# Fitting a helical minibinder to a TIGR02444 family protein

The site on this TIGR02444 family protein from Aestuariicella hydrocarbonica poses a problem of mixed chemistry. Tryptophans, leucines and prolines offer nonpolar surface, but arginines lie among them, so a binder must cover greasy patches without stranding charges. All structures and binding outcomes here were computed, and none was measured.

Target sequence: MSVFGQPLWDFSLSLYACEGMEPLCLLLQDERQANVNAFLWALWLDENRIPVDRELWHTGMKRIESWHQWRVKPLRQLRRALPKRQPWLALRSRVKQWELAAEKKELHELQALSQGWDNLGGSPPACGQFCYRLLLLPETDPLQAELERVLTRWRGVENTSKAR

Starting binder: SEELIESEENFQDAKELLQIIDEILKEIRELLEEAEEDGDDEEDIEEAKEVLKEVKEIKEEMSAFMKEMAKAYFGMKKDDDDDDDEDDD

Computed backbone of the complex, before any changes:
């Protein structure tokens, strides 16, 4: 189980259920060439206030580089090659399930790598802007404001469902 | 070492994906043969051929990467690289 209150996979699912998150991730993937799983991991680390420098970030990126190139991206390409109509729908659905499993494993590898990083010392940086910089995305990117709106909605939903 | 174990797991995972792609290629070929036998519209037959071509290209990319991973993994054991590369032919 995660050291940080919520496993990364569950965090990712709850965030994806929040309005605006899925379109934002598609834009990051398609227009910023971002690895969305790395992005979700950065957000999760930031929400848990884990101090991540560029060396730790690079270790994470190296850990998943082959898996992303070998499993996640080819399955995504395969799914996109199959039309959204008969007779392709059954095949497309199977590939979609394999793609999802590959993404889940990628997130689990990143979570496992970051076990114990809360023990590294130092002051955690302020929230989501630091994670955005770790992805080497400009602070002036208009998607950053949309990210902050999505995270605010997500935190509001999480606080309501837990607190009472 | 942890790096060697991870390299072997990645190599085996890539082999499994190639097997999955081969199963998908088989199903696409069967769908294309059925469309040709049933006299489906030429547009539907051409679509099946384009899907087959695209999936074959994905397989070729995966096969090339797998050979590079195999060279890296088996190169750590320092066997003759020619033995590792004979499957490239």
């Amino acid at each position: 189980m995660s050291v940080f209150g919520q496993p990364l996979w569950d965090f990712s699912l709850s965030l994806y259920a929040c309005e605006g998150m899925e379109p934002l991730c598609l834009l990051l993937q398609d227009e910023r060439q971002a690895n969305v799983n790395a992005f979700l991991w950065a957000l999760w680390l930031d929400e848990n206030r884990i101090p991540v420098d560029r060396e730790l970030w690079h270790t994470g990126m190296k850990r998943i580089e082959s898996w992303h190139q070998w499993r996640v991206k080819p399955l995504r390409q395969l799914r996109r090659a199959l039309p959204k109509r008969q007779p392709w729908l059954a095949l497309r659905s199977r590939v979609k399930q394999w793609e999802l499993a590959a993404e889940k494993k990628e997130l689990h590898e990143l979570q496992a790598l970051s076990q114990g990083w809360d023990n590294l010392g130092g002051s955690p940086p302020a929230c989501g802007q630091f994670c955005y910089r770790l992805l080497l995305l400009p602070e002036t990117d208009p998607l950053q404001a949309e990210l902050e709106r999505v995270l605010t909605r997500w935190r509001g939903v999480e606080n309501t469902s837990k607190a009472r | 070492s942890e790096e060697l174990i991870e390299s072997e797991e990645n190599f085996q995972d890539a082999k499994e994906l190639l097997q999955i792609i081969d199963e998908i290629l088989k199903e696409i070929r069967e769908l294309l043969e059925e469309a040709e036998e049933d006299g489906d519209d030429e547009e539907d037959i051409e679509e099946a051929k384009e899907v087959l071509k695209e999936v074959k290209e994905i397989k070729e990319e995966m096969s090339a990467f797998m050979k590079e991973m195999a060279k890296a993994y088996f190169g750590m054991k320092k066997d003759d690289d020619d033995d590792d590369d004979e499957d490239d032919d």

The 89-residue binder met the site with two helices. Each variant was built on the running best and compared with it. Every swap refers to the binder.

## E3K, I20M, I28A and E47V

The variant carrying E3K, I20M, I28A and E47V ranked higher and became the running best. Met20, in helix 1, kept isoleucine's contact with target Trp98, and nearby binder Glu23 gained contacts with target Arg94 and Trp98. Ala28 only grazed target Trp88, and position 3 stayed off the interface. Val47, in helix 2, gave up a salt bridge to target Arg85 and a hydrogen bond to Trp88. No single swap could be credited.

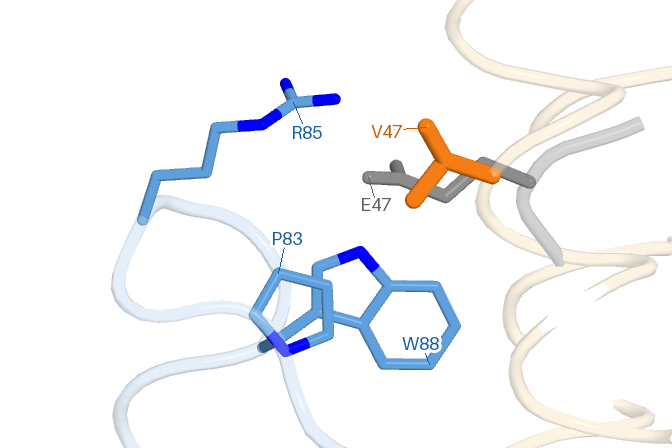
E47V beside target Pro83, Arg85 and Trp88, with the old side chain gray, the new one orange and target residues blue. Dashes in these pictures mark polar contacts in a single prediction; a bond that most other predictions lack is treated as absent in the text.

## E27A and D44I

With E27A and D44I, predicted binding was far weaker, and both were dropped. The binder could no longer be placed reliably. Glu27 had leaned on target Leu91 and paired with Arg94, while Asp44 had paired with target Arg85. Removing both carboxylates probably cost electrostatic anchoring.

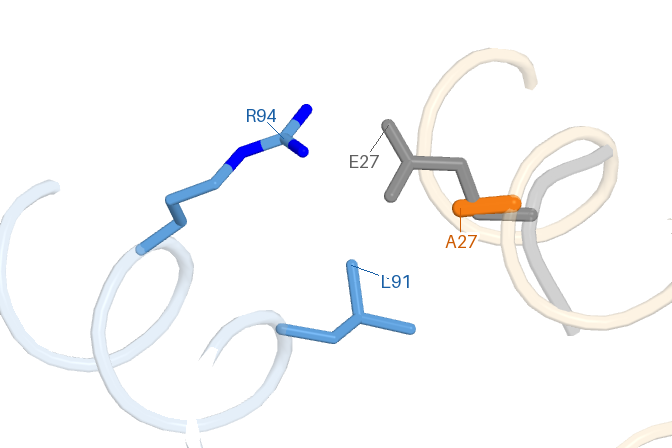
E27A with target Leu91 and Arg94.

## M20D and E27V

M20D with E27V gave a poorer predicted binder and was not kept. Val27 still touched target Leu91 but could not form the salt bridge to Arg94. Asp20 stayed against target Trp98, where a carboxylate likely suited the aromatic surface less well than methionine. Binder Glu16 also lost its pairing with target Arg71.

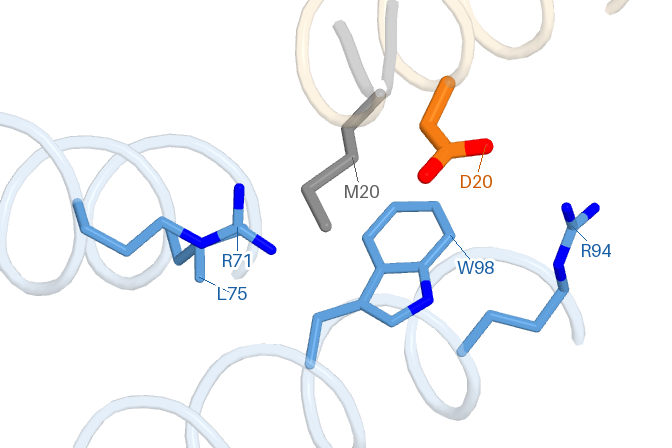
M20D among target Arg71, Leu75, Arg94 and Trp98.

## E23R, E27R, A28L and V51I

Together, E23R, E27R, A28L and V51I ranked far lower and were discarded. No trustworthy complex emerged. Both glutamates had paired with target Arg94, so arginines there would be expected to repel it. Leu28 and Ile51 also added bulk near target Trp88, a possible source of crowding.

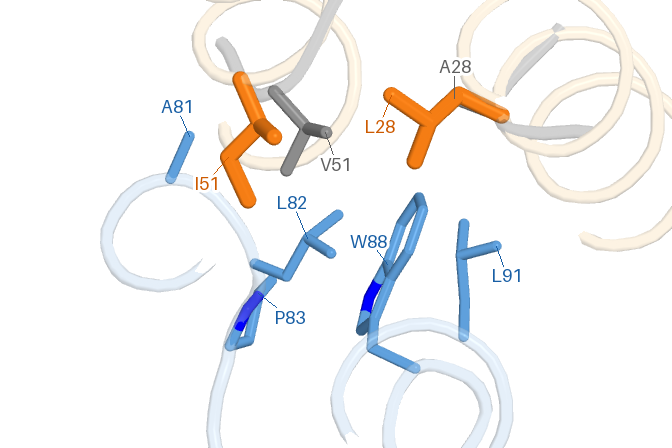
V51I and A28L, laid onto the earlier design's pose, near target Leu82, Pro83, Trp88 and Leu91.

## E16Y and E27Q

The E16Y and E27Q variant was predicted to bind far more weakly and was set aside. Its placement became uncertain. Glu16 had formed a salt bridge with target Arg71, and Glu27 with Arg94. Glutamine preserves glutamate's shape without its charge, hinting that charge mattered, although Tyr16 could also have been responsible.

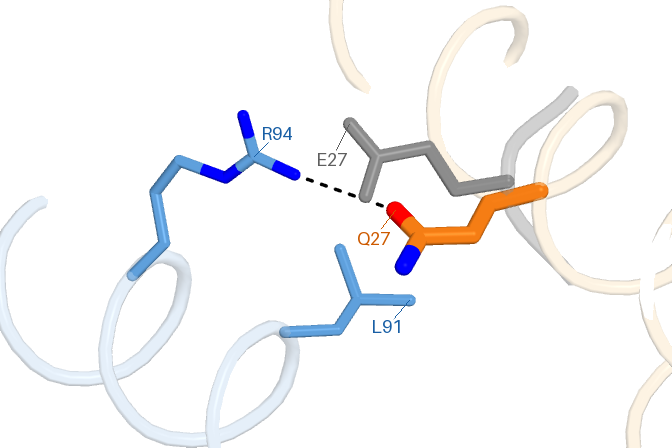
E27Q next to target Leu91 and Arg94.

## E9L and V47E

E9L with V47E ranked far higher, and both entered the running best. Valine had only brushed the target loop. The restored Glu47 lay against target Pro83, formed a salt bridge with Arg85 and accepted a hydrogen bond from Trp88. That made it the likelier contributor, since position 9 had no lasting target contact before or after, but the swaps were not separated.

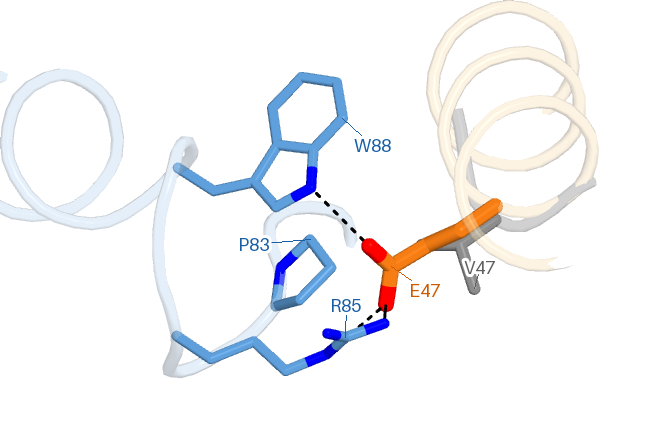
V47E facing target Pro83, Arg85 and Trp88.

## E23K and I24A

Predicted binding was weaker with E23K and I24A, so neither was retained. Ile24 had filled a nonpolar patch formed by target Leu78, Leu82, Leu91, Val95 and Trp98, whereas alanine reached only Leu78. Lys23 lost the salt bridge to target Arg94 and scarcely met Trp98. Poorer filling and reversed charge were both plausible causes.

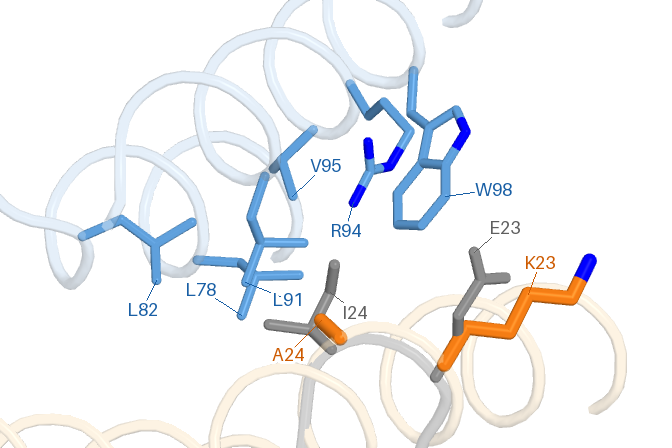
I24A and E23K with target Leu78, Leu82, Leu91, Arg94, Val95 and Trp98.

## I24F, E27R, L31D and F65V

Combining I24F, E27R, L31D and F65V produced a far poorer predicted binder, which was abandoned. The model found no dependable arrangement. Phe24 brought a rigid ring to the leucine-rich patch, and Arg27 put positive charge where target Arg94 had met glutamate. Asp31 replaced a leucine that covered target Pro87 and Trp88, while Val65 replaced a ring resting on Trp70. Their effects could not be untangled.

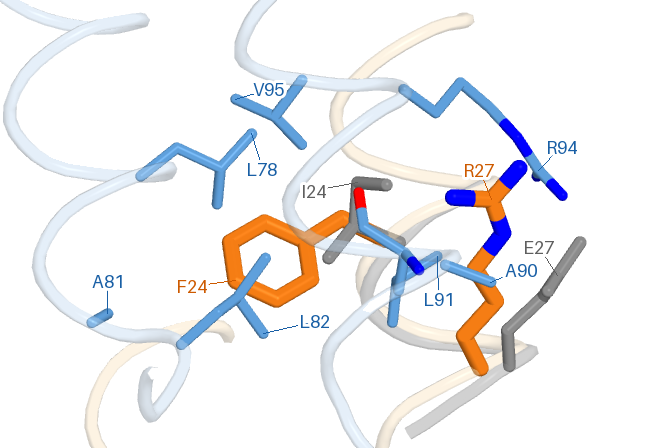
I24F and E27R, laid onto the earlier design's pose, near target Leu78, Leu82, Leu91, Arg94 and Val95.

## D13N and D41S

The variant with D13N and D41S was predicted to bind more tightly and became the running best. Asn13 kept aspartate's contact with target Trp67 and its backbone hydrogen bond with Arg71. It traded the Arg71 salt bridge for a hydrogen bond and added another to the backbone of target Trp70. An amide can donate as well as accept, which may explain the gain. Loop residue Ser41 stayed clear of the target, though an indirect effect remained possible, and binder Asp44 lost its pairing with target Arg85.

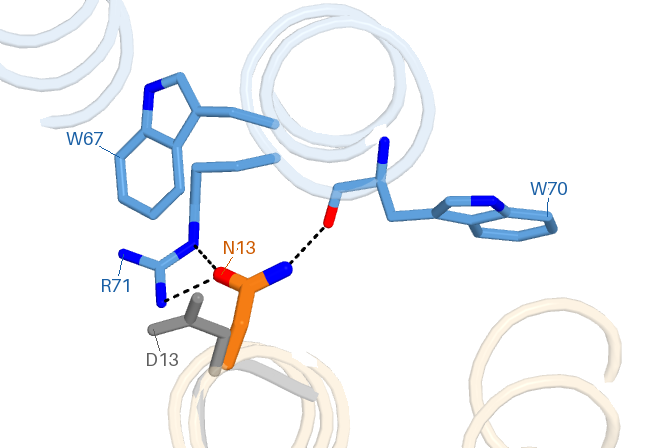
D13N alongside target Trp67, Trp70 and Arg71.

## N10D and V51T

N10D and V51T ranked far lower and were left behind. The contacts changed too little to explain this fully. Asp10 still hydrogen-bonded to target Ser66, and Thr51 still touched Pro83 and Trp88. Threonine's hydroxyl may have been unwelcome in that nonpolar niche, and binder Glu47 lost its hydrogen bond to target Trp88.

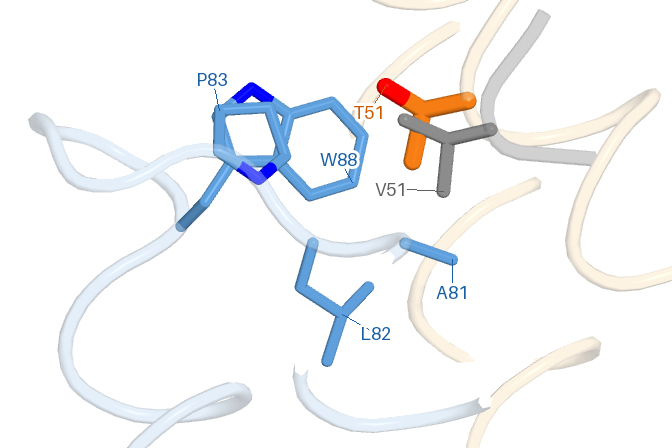
V51T among target Ala81, Leu82, Pro83 and Trp88.

## N13M and E23G

After N13M and E23G, predicted binding was far weaker, and the running best stood. No credible binding geometry was found. Methionine could not reproduce Asn13's side-chain hydrogen bonds around target Trp70 and Arg71. Glycine removed the side chain that met target Arg94 and Trp98, and may have loosened helix 1.

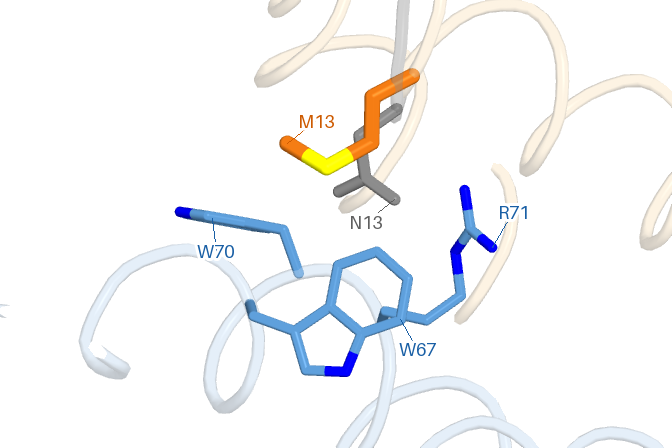
N13M with target Trp67, Trp70 and Arg71.

## E54G and M62W

E54G with M62W left the ranking about level and was not adopted. Methionine had touched target Trp70, and the larger Trp62 also reached Gln69 and Pro74 and hydrogen-bonded to Gln77. Gly54 lost the contact with target Ala81. The effects may have cancelled, or both may have been small.

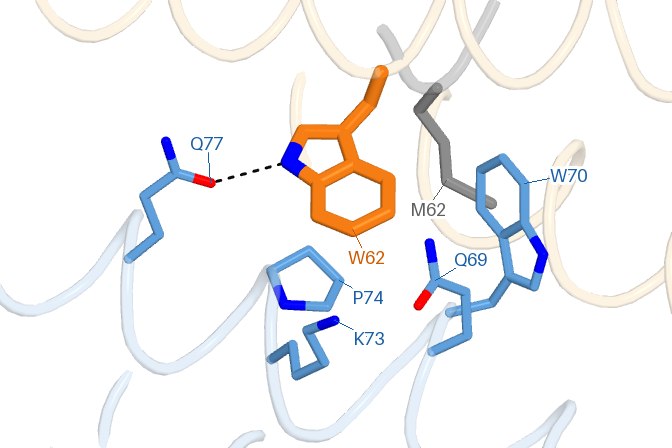
M62W near target Gln69, Trp70, Pro74 and Gln77.

## L17M, E47F, V51R and E54I

The set L17M, E47F, V51R and E54I ranked far lower and was rejected. The docking was too uncertain to read. Phe47 could not make glutamate's polar links to target Arg85 and Trp88, and Arg51 brought a long, charged chain to the niche by Pro83. These seemed harsher changes than Met17, replacing leucine at target Pro74 and Leu75, or Ile54, replacing glutamate at Ala81, but none was tested alone.

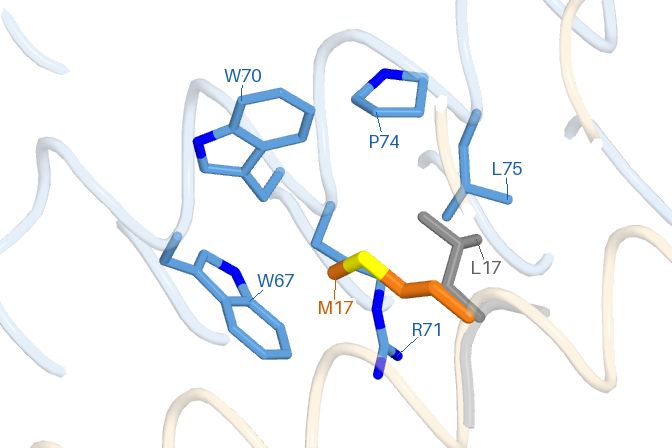
L17M, laid onto the earlier design's pose, near target Arg71, Pro74 and Leu75.

## N10L, N13F, L17Y and V55L

With N10L, N13F, L17Y and V55L, the design was a poorer predicted binder and went no further. Leu10 exchanged a hydrogen bond to target Ser66 for contact with Trp70, and Phe13 kept only the Trp67 contact. Tyr17 hydrogen-bonded to the backbone of target Pro74 and reached Leu78, while Leu55 only skimmed Leu78. The new packing apparently did not repay the lost polar network.

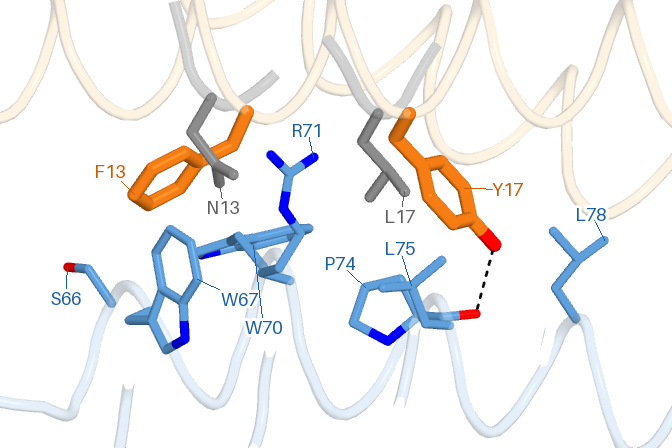
L17Y and N13F with target Trp67, Trp70, Arg71, Pro74, Leu75 and Leu78.

## V55L and M62E

Predicted binding was essentially unchanged by V55L and M62E, and neither was carried forward. Leu55 met target Leu78 as valine had, while Glu62 touched Pro74 instead of Trp70. With both tryptophan and glutamate accommodated, position 62 looked permissive.

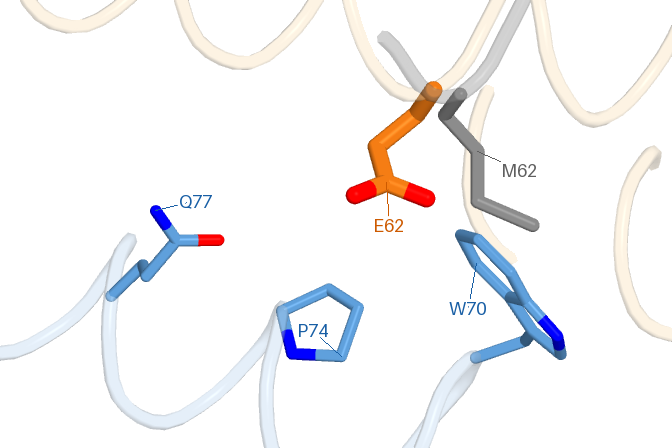
M62E beside target Trp70, Pro74 and Gln77.

## I24F and I58H

The pair I24F and I58H was predicted to bind far more weakly and was dropped. Phe24 kept most of isoleucine's neighbors but lost target Trp98, and binder Glu23 lost both Arg94 and Trp98. In helix 2, His58 retained target Gln77 but not Leu78. The ring may have fitted the patch awkwardly, or histidine may have covered Leu78 poorly.

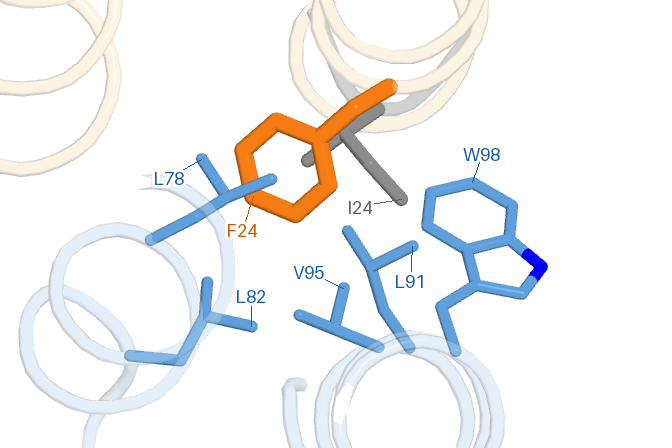
I24F among target Leu78, Leu82, Leu91, Val95 and Trp98.

## I21L and L31V

I21L and L31V ranked about the same as the running best, which stayed in place. Leu21 made fuller contact with target Leu78, and Val31 preserved the contacts with Pro87 and Trp88. These conservative swaps seemed to preserve the nonpolar fit without improving it.

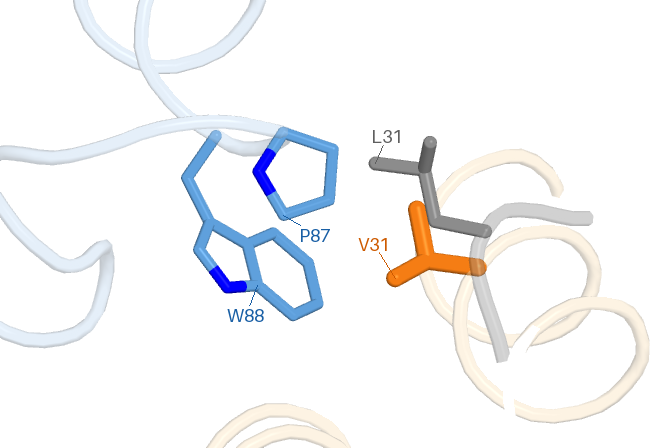
L31V against target Pro87 and Trp88.

## E16D, L31E, A48M and F65Y

E16D, L31E, A48M and F65Y made little difference to predicted binding and were not kept. The shorter Asp16 lost its salt bridge to target Arg71. Glu31 kept target Pro87 but lost Trp88, while Met48 extended alanine's contact with Trp88 to Pro87, perhaps compensating. Tyr65 stayed on target Trp70 and added a hydrogen bond to Ser66.

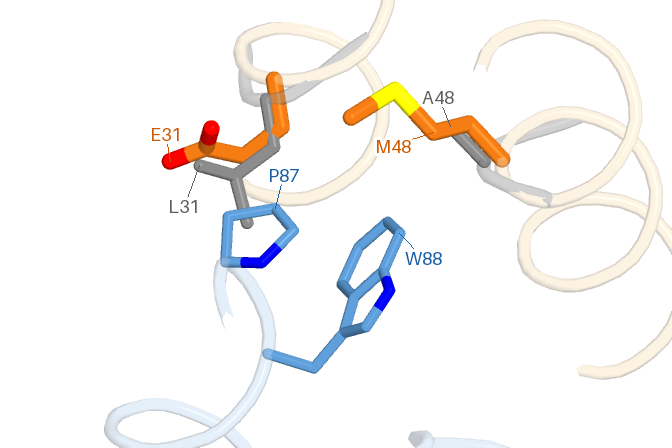
L31E and A48M with target Pro87 and Trp88.

## What this target wants from a binder

The overall best design carried E3K, E9L, D13N, I20M, I28A and D41S, with Glu47 restored. It ranked far higher than the start, and its interface was predicted with confidence.

Final binder: SEKLIESELNFQNAKELLQMIDEILKEARELLEEAEEDGDSEEDIEEAKEVLKEVKEIKEEMSAFMKEMAKAYFGMKKDDDDDDDEDDD

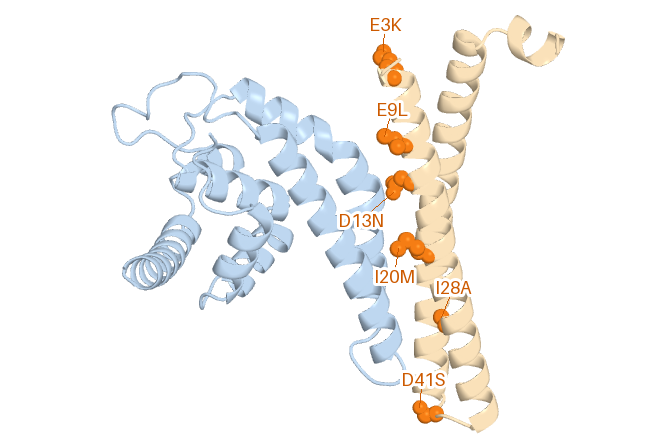
The final complex, with the target pale blue, the binder pale orange and side chains that differ from the start as orange spheres.

The predictions favored a nonpolar center bordered by polar anchors, although every variant combined swaps, so single-position lessons remain inferences. The center was binder Ile24 in the target's leucine-rich patch, supported by Leu17 at target Pro74 and Leu75, Met20 at Trp98, Val51 at Pro83 and Trp88, and Ile58 at Leu78. Aliphatic side chains of about these sizes were preferred.

Around it, the predictions favored binder Glu23 and Glu27 facing target Arg94, Glu47 linking target Arg85 and Trp88, and Asn13 hydrogen-bonding at target Trp70 and Arg71. Binder positions 21, 31, 48, 55 and 62 appeared more forgiving.

The changes to avoid, by these predictions, were removing or reversing the charges facing target Arg94, putting alanine or phenylalanine at position 24, making position 51 or 58 polar, and replacing Asn13 with a large hydrophobic residue.